Changing a minibinder against enoyl-CoA hydratase

The starting design is a helical minibinder of 72 residues that lays its first and third helices against a mostly helical surface of enoyl-CoA hydratase from Alphaproteobacteria. All structures and binding outcomes here are computed, not measured.

Target sequence: MSEVLISTKGNVLEIILDRPDKGNALTPEMAEAITAALKSLSPETRVVLMKANGPDFCIGRSAAMPAPGTRATALDLRNAISDPVLDFYEVLREIPVPFITAVQGKAAGVGCAIAALADVAIAADGATFQVPEMNHDIAPTLVLNALADRISRAALARLVFTRDVIPAAEAKVLGLIGITAPADGLEAEVARVVGQLEKNSVPTVRGIKAFISMSPETSFASRKELAALINCVATAEKFR

Starting binder sequence: SVQSEKNLSPEQQRERRLQGQEGVAEVVRDPSKADEFLAEIREYLKQASSEPSKRAFKVQIMYAERIKKQAQ

Modelled complex:
């Protein structure tokens, strides 16, 4: 039985988390299927949309707890847990077209990172966000790595240290998500945003995403050159 | 074998930067050209003597590397 549904609808690659009885907790198999689809995007694809069936978007990672008394080295944990999750976040971050998430219910841990890694995360008013790992004395540096260049240092520290459940309106103010909508308007708002982005060319969107991603690590003088390069190269495609 | 930038006029230095920009446009159209482009621009960067040229070639490299990575 598939735990994720992946299909193409026109120019949109649609990814649906489909493990609702388990809160769409992400399994390695789900992450592998999503990664495979993203690495083989059709040239016709203009938008990647991720959504979830059931009451919650994604409540975290589905992973077996080590048995009591199990010995594991830092290398064992790196190979089994950290690298697979970090590689998955990198795949999401490197999507070459707009990445949109539609979020209802809970988005926690890995689910919070996935939602917020979107270029535009659109959340129902009742949606909540949380990084709960410190409740178990686990350093959530994998989630931190996904979010570190997307929200302020204060917001990031607050999420991690307090483990607060953040309502959608507050998540928007913090910059964790971009848009909120009423529950009965979420589908329409997603369709509006996706419909606009379907019309844009890949060079334009690729350039925008590149500038946003690269600018925190570049000087103002270098960002000036990058801005000119991207603007000129992407715009020139319209006059060919 | 790329000529040192110190031996180029300001106009020739700008022309080299514009050649790099056109190379990026080619990589955007066809990412398979990225390795050849990167080799050329890395050499231009080694020969750069002015801050405008250094910045231009660095951002051209960064952007082309991103396009290459996204193409697989």
């Amino acid at each position: 039985m598939s735990e994720v549904l992946i299909s193409t609808k026109g120019n949109v690659l649609e990814i649906i988390l489909d493990r609702p009885d388990k809160g769409n907790a992400l399994t390695p198999e789900m992450a592998e299927a999503i990664t495979a689809a993203l690495k083989s995007l059709s040239p016709e694809t203009r938008v990647v949309l991720m959504k979830a069936n059931g009451p919650d978007f994604c409540i975290g990672r589905s992973a077996a707890m080590p048995a009591p008394g199990t010995r594991a080295t830092a290398l064992d944990l790196r190979n089994a847990i950290s690298d697979p999750v970090l590689d998955f976040y990198e795949v999401l971050r490197e999507i070459p077209v707009p990445f949109i998430t539609a979020v209802q219910g809970k988005a926690a841990g890995v689910g919070c990172a996935i939602a917020a890694l979107a270029d535009v995360a659109i959340a129902a008013d009742g949606a909540t966000f949380q990084v709960p790992e410190m409740n178990h004395d686990i350093a959530p540096t994998l989630v931190l790595n996904a979010l570190a260049d997307r929200i302020s240092r204060a917001a990031l520290a607050r999420l991690v240290f307090t483990r607060d459940v953040i309502p959608a309106a507050e998540a928007k103010v913090l910059g964790l998500i971009g848009i909120t909508a009423p529950a009965d308007g979420l589908e329409a708002e997603v369709a509006r945003v996706v419909g606009q982005l379907e019309k844009n060319s890949v060079p334009t969107v690729r350039g925008i995403k590149a500038f946003i991603s690269m600018s925190p690590e570049t000087s103002f003088a270098s960002r000036k050159e990058l801005a000119a390069l991207i603007n000129c190269v992407a715009t020139a495609e319209k006059f060919r | 074998s790329v000529q040192s930038e110190k031996n180029l006029s300001p106009e020739q230095q700008r022309e080299r930067r514009l050649q790099g920009q056109e190379g990026v446009a080619e990589v955007v159209r066809d990412p398979s050209k990225a390795d050849e482009f990167l080799a050329e621009i890395r050499e231009y960067l080694k020969q750069a003597s002015s801050e405008p040229s250094k910045r231009a070639f660095k951002v051209q490299i960064m952007y082309a590397e991103r396009i290459k990575k996204q193409a697989q």

On the binder's first helix, Gln21, Val24, Ala25 and Val28 cover target Leu229, Val233 and Pro203, while Arg29 pairs with target Glu237. On the third, Val59, Met62 and Tyr63 meet a largely nonpolar patch including target Met214, Leu226 and Ile230, and Arg66 and Lys69 form salt bridges with target Glu94 and Glu90. Changes are always in the binder, and residues numbered 90 or higher are always the target's.

Does the Arg66Tyr/Ile67Leu design bind the target less well than the starting design?

Prediction: No, about as well, and neither change is kept. Tyr66 gives up arginine's salt bridge to target Glu94 and hydrogen bond to Ser213, but still touches Ala210 and adds Met214. Leu67 loses isoleucine's contact with target Arg206, and binder Lys69 switches its salt bridge from Glu90 to Glu94. New packing may offset the lost polar contacts.

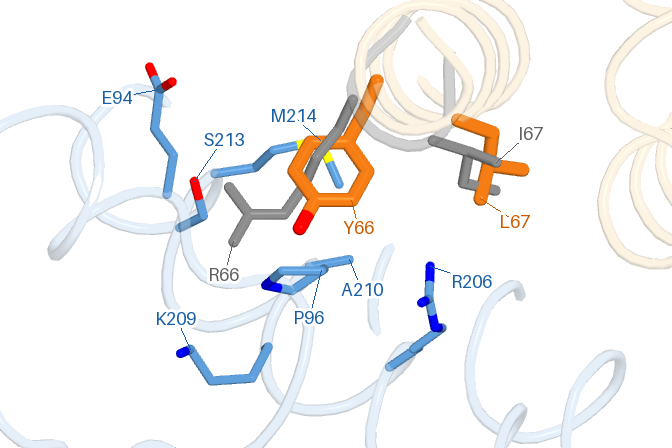
Arg66Tyr/Ile67Leu near target Glu94, Arg206, Ala210 and Met214, with old side chains gray, new ones orange and target residues blue. These views use one predicted model apiece and draw its polar contacts as dashes; some don't hold up in repeat predictions, and the text doesn't count them.

Will the target be bound less tightly after Tyr63Val?

Prediction: Yes, less tightly, so Tyr63 stays. Its ring spans target Gly207, Ala210, Leu229 and Ile230, whereas the valine design cannot be placed reliably. Valine is probably too short to bridge that patch.

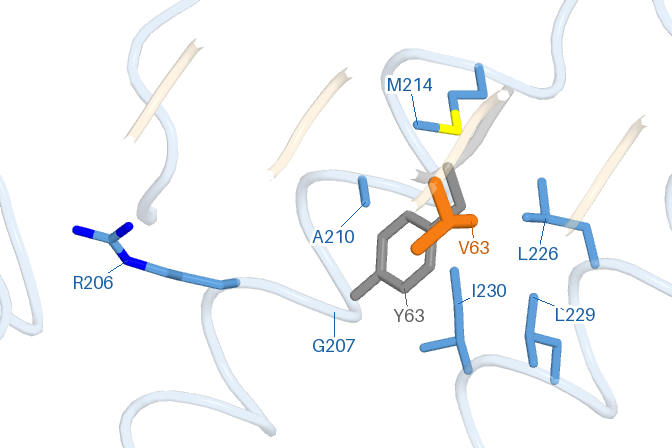
Tyr63Val among target Gly207, Ala210, Leu229 and Ile230.

Does Gln70Met tend to improve or spoil binding?

Prediction: It seems to do neither, and is set aside. Glutamine hydrogen-bonds to the backbone of target Glu94 and rests against Pro96. Methionine loses that bond but lies along Pro96, Arg206 and Lys209, apparently an even trade.

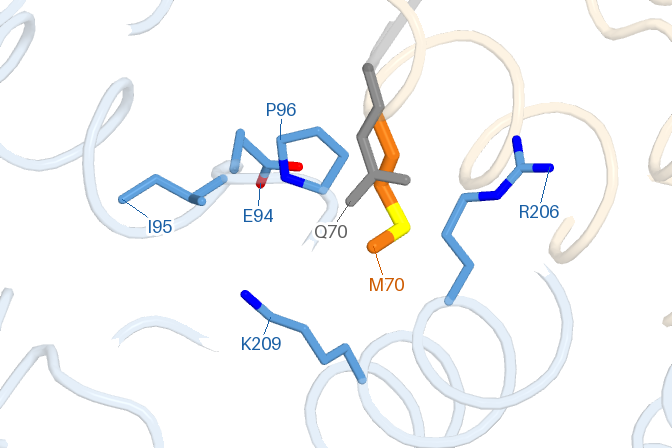
Gln70Met beside target Glu94, Pro96, Arg206 and Lys209.

Should the Gln70Val design bind worse than the best design so far?

Prediction: No, about the same, so Gln70 remains. Valine touches only target Pro96. Binder Arg66 also loses its polar links to Glu94 and Ser213 while gaining Met214, which suggests that this polar edge can rearrange at little cost.

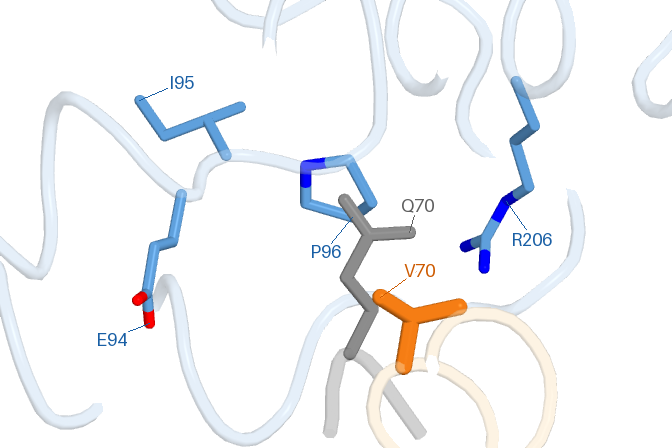
Gln70Val beside target Glu94 and Pro96.

Does the Ala25Lys/Arg29Val design bind less well than the best design so far?

Prediction: Yes, less well, and both changes are dropped. Ala25 sits against target Val233, and Arg29 makes a salt bridge to Glu237 despite the nearby positive charge of Arg240. The changed binder finds no dependable position. Crowding by lysine or loss of the salt bridge could be responsible, but the pair does not separate them.

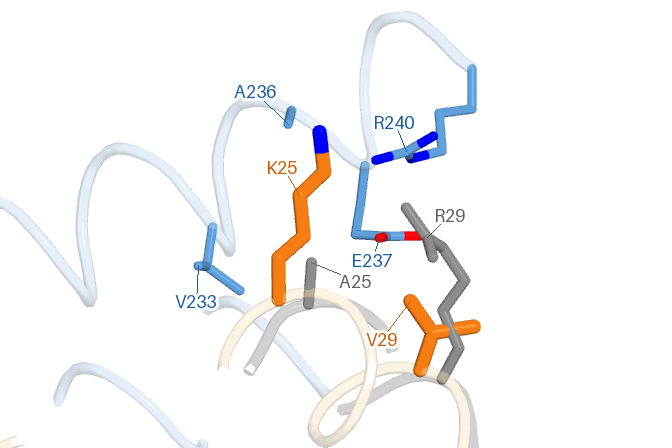
Ala25Lys/Arg29Val laid onto the earlier design's pose, near target Val233, Glu237 and Arg240.

Will the target be bound less tightly after Ile67Leu alone?

Prediction: No, about equally tightly, and the starting design stays. Leucine does not hold isoleucine's contact with target Arg206, and binder Lys69 replaces Arg66 as the salt-bridge partner of Glu94. The Arg206 contact appears dispensable.

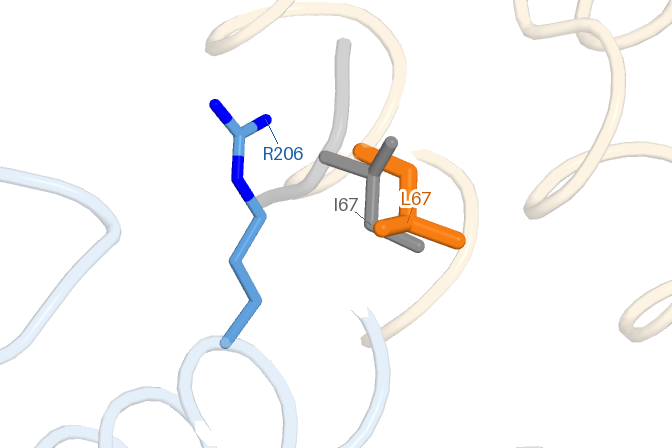
Ile67Leu next to target Arg206.

Does Gln21Tyr tend to improve or spoil binding?

Prediction: It tends to improve it, and this becomes the best design so far. Glutamine touches only target Leu229. Tyrosine lies across Ala228, Leu229 and Cys232 and hydrogen-bonds to Glu225 and the Leu229 backbone. A broad ring with a polar tip seems to suit this nonpolar surface bordered by an acid. Elsewhere, binder Ala25 and Val28 ease away from Val233, and Arg66 gains Met214 while ceding its Glu94 salt bridge to Lys69.

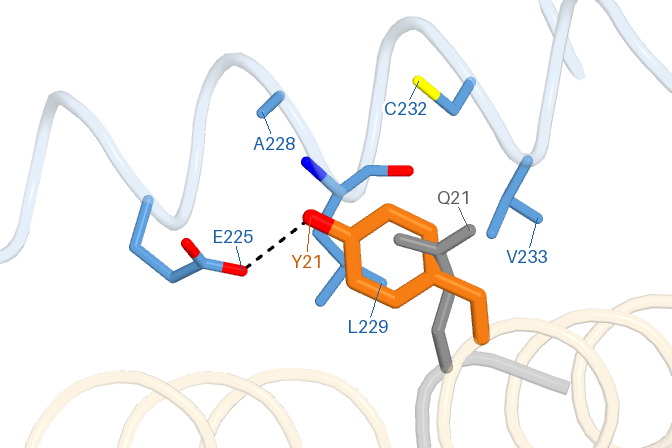
Gln21Tyr beside target Glu225, Ala228, Leu229 and Cys232.

Should the Tyr21Thr design bind worse than the best design so far?

Prediction: Yes, worse, so Tyr21 is retained. With threonine, no convincing arrangement of the complex emerges. It has a hydroxyl too, but probably can neither reach target Glu225 nor cover Ala228, Leu229 and Cys232 as the ring does.

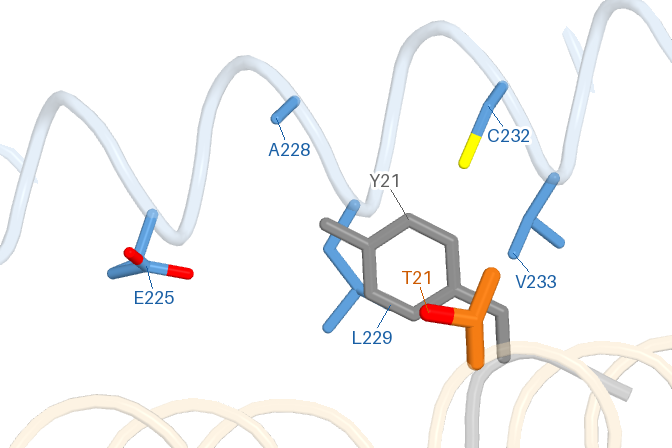
Tyr21Thr beside target Glu225, Ala228, Leu229 and Cys232.

Does the Tyr63Phe design bind less well than the best design so far?

Prediction: Yes, less well, and it is discarded. Phenylalanine keeps target Ala210, Leu229 and Ile230 but loses Met214, which Tyr63 now touches. Only the hydroxyl differs, and it makes no evident hydrogen bond to the target, so it may help by adding reach or seating the ring.

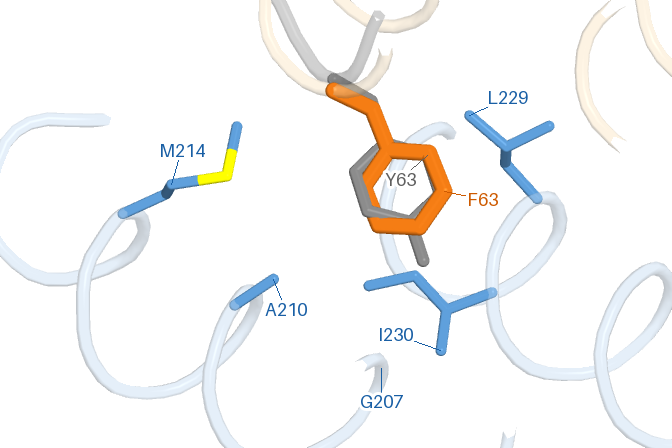
Tyr63Phe among target Ala210, Met214, Leu229 and Ile230.

Will the target be bound less tightly after Val28Phe?

Prediction: No, more tightly, and Phe28 is carried forward with Tyr21. Both valine and phenylalanine touch target Pro203, so the contacts alone do not explain the gain. The aromatic face may cover the proline ring more fully.

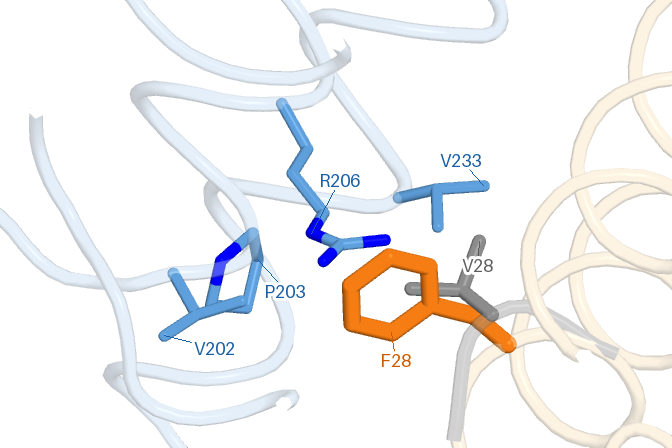
Val28Phe near target Val202, Pro203, Arg206 and Val233.

Does Ala25Leu tend to improve or spoil binding?

Prediction: It tends to spoil it, so Ala25 stays. Alanine only grazes target Val233 and Glu237. Leucine settles against Val233, but binder Arg29 loses its packing against Glu237, suggesting that bulk here disturbs a neighbour.

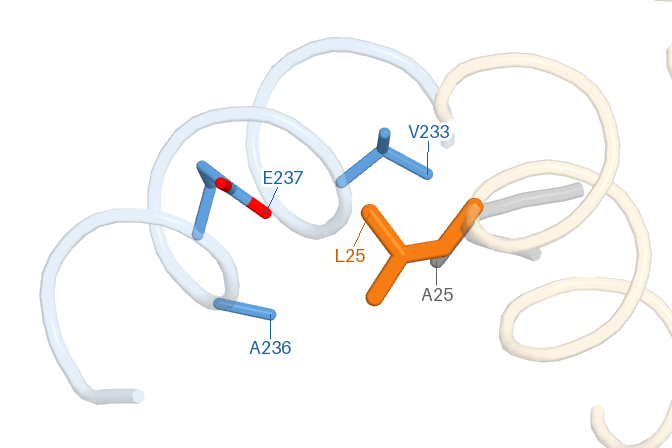
Ala25Leu near target Val233, Ala236 and Glu237.

Should the Gln47Asn design bind worse than the best design so far?

Prediction: No, about the same, and the change is not kept. This position is on the binder's second helix, where neither amide makes lasting contact with the target.

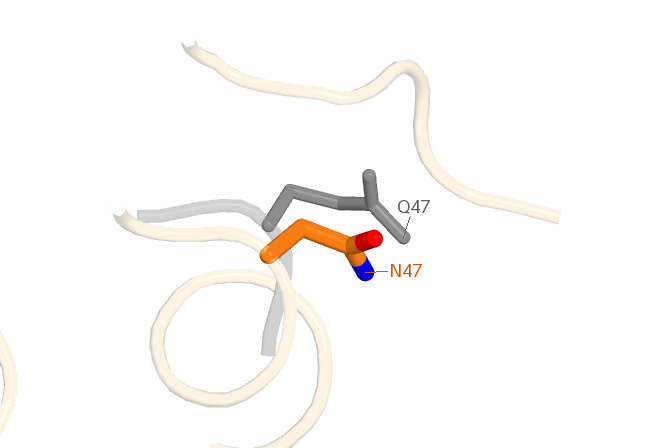
Gln47Asn, with no target residue close enough to draw.

Does the Arg66Ile design bind less well than the best design so far?

Prediction: Yes, far less well, so Arg66 remains. Both side chains touch target Ala210 and Met214, leaving the large drop unexplained by contacts. Isoleucine is shorter and branches next to the backbone, which may fit this helical site poorly.

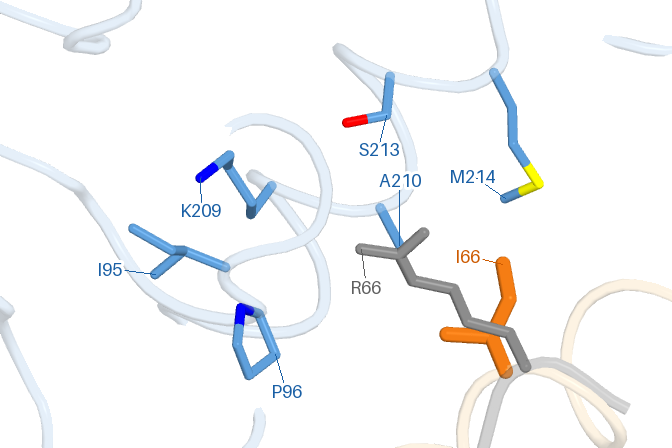
Arg66Ile near target Ala210, Ser213 and Met214.

Will the target be bound less tightly after Phe57Tyr?

Prediction: No, about equally tightly, and Phe57 stays. Although this position is on the third helix, neither ring steadily meets the target, so the added hydroxyl presumably has no partner there.

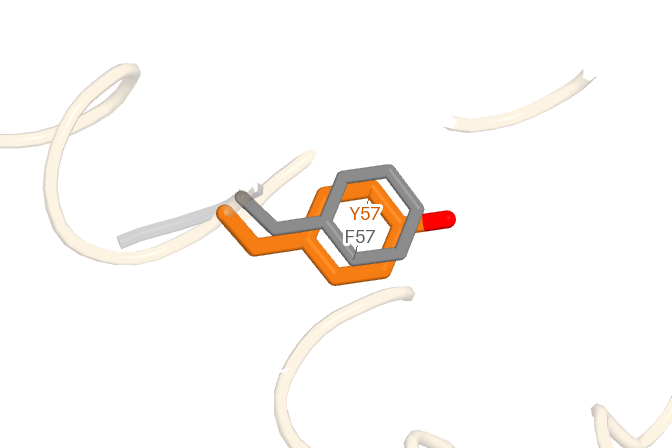
Phe57Tyr, with no target residue close enough to draw.

Does Val59Phe tend to improve or spoil binding?

Prediction: It tends to spoil it severely, and is dropped. Valine nestles against target Glu225 and Leu226, while the phenylalanine design has no trustworthy placement. A large ring probably cannot fit where the helices approach so closely.

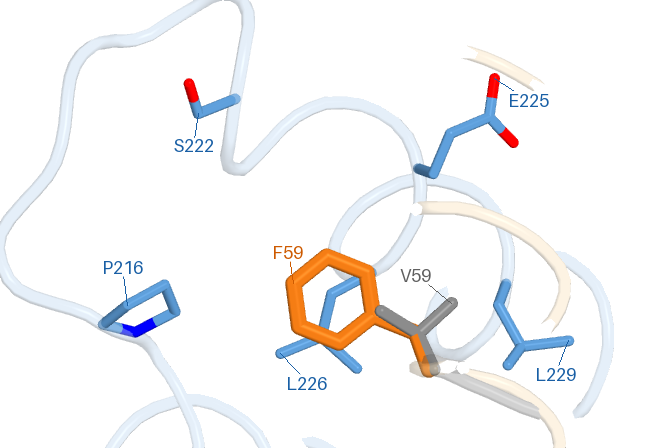
Val59Phe among target Ser222, Glu225, Leu226 and Leu229.

Should the Lys54Ile/Arg66Tyr design bind worse than the best design so far?

Prediction: No, it should bind better, and both changes are carried forward. Position 54, on the third helix, has no lasting target contact before or after. Tyr66 keeps arginine's contacts with target Ala210 and Met214 and adds Ser213. Binder Phe28 also gains Val233 and Glu237, and Arg55 gains Glu225. With arginine's salt bridge already gone, a flat ring may suit this surface, but neither change can be credited alone.

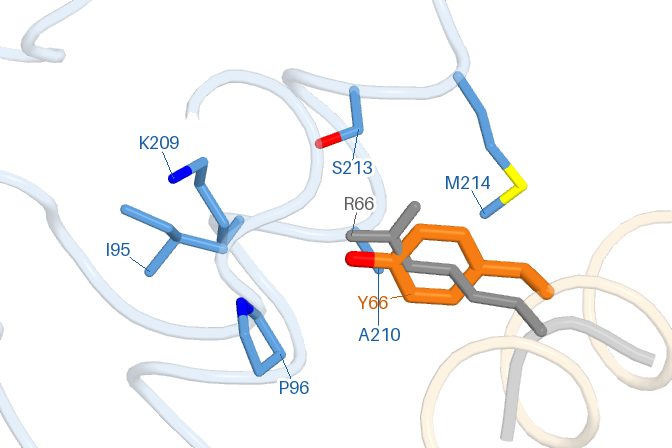
Arg66Tyr near target Ala210, Ser213 and Met214.

Does Ile67Leu, made in this new setting, bind the target less well than the best design so far?

Prediction: No, it binds better, and Leu67 is kept. Neither side chain now touches the target steadily, so contacts offer no explanation. Leucine generally favors helices more than isoleucine does, but the same change is neutral in the starting design, so any such benefit seems to depend on the surrounding residues.

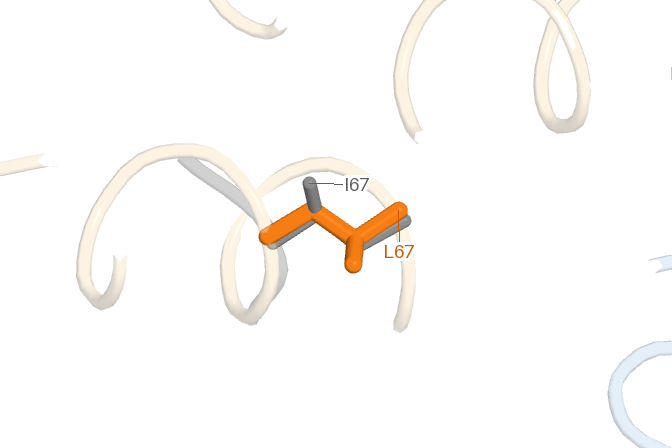
Ile67Leu, with no target residue close enough to draw.

The best design overall carries Gln21Tyr/Val28Phe/Lys54Ile/Arg66Tyr/Ile67Leu. It is predicted to bind far better than the starting design, with a confidently modelled interface.

Final binder sequence: SVQSEKNLSPEQQRERRLQGYEGVAEVFRDPSKADEFLAEIREYLKQASSEPSIRAFKVQIMYAEYLKKQAQ

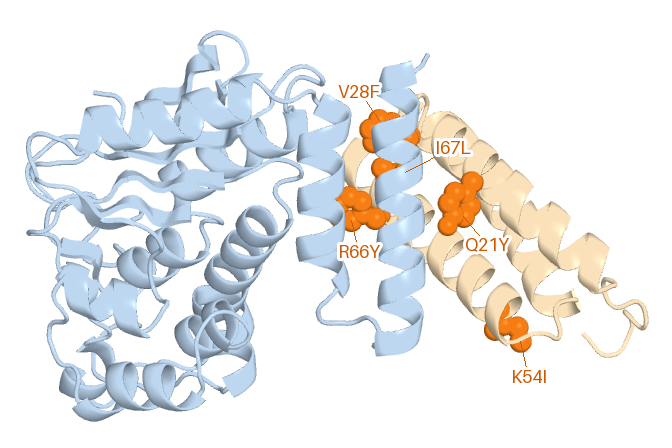
The final complex, with the target pale blue, the binder pale orange and side chains that differ from the start as orange spheres.

The predictions favor a binder that covers the target's nonpolar surface around Met214, Leu229 and Val233 with well-placed aromatic rings. On the first helix, that means tyrosine at 21, reaching target Glu225, and phenylalanine at 28, over Pro203, alongside Val24 and the salt bridge from Arg29 to Glu237. On the third, it means tyrosine at 63 and compact valine at 59. Tyrosine at 66 is favored together with Ile54, and leucine at 67 once the other changes are present. Position 70 tolerates glutamine, methionine or valine, and conservative changes at 47 and 57 matter little.

The predictions disfavor extra bulk at 25 or 59, small branched side chains at 21, 63 or 66, removal of the Tyr63 hydroxyl, and Lys25 combined with Val29.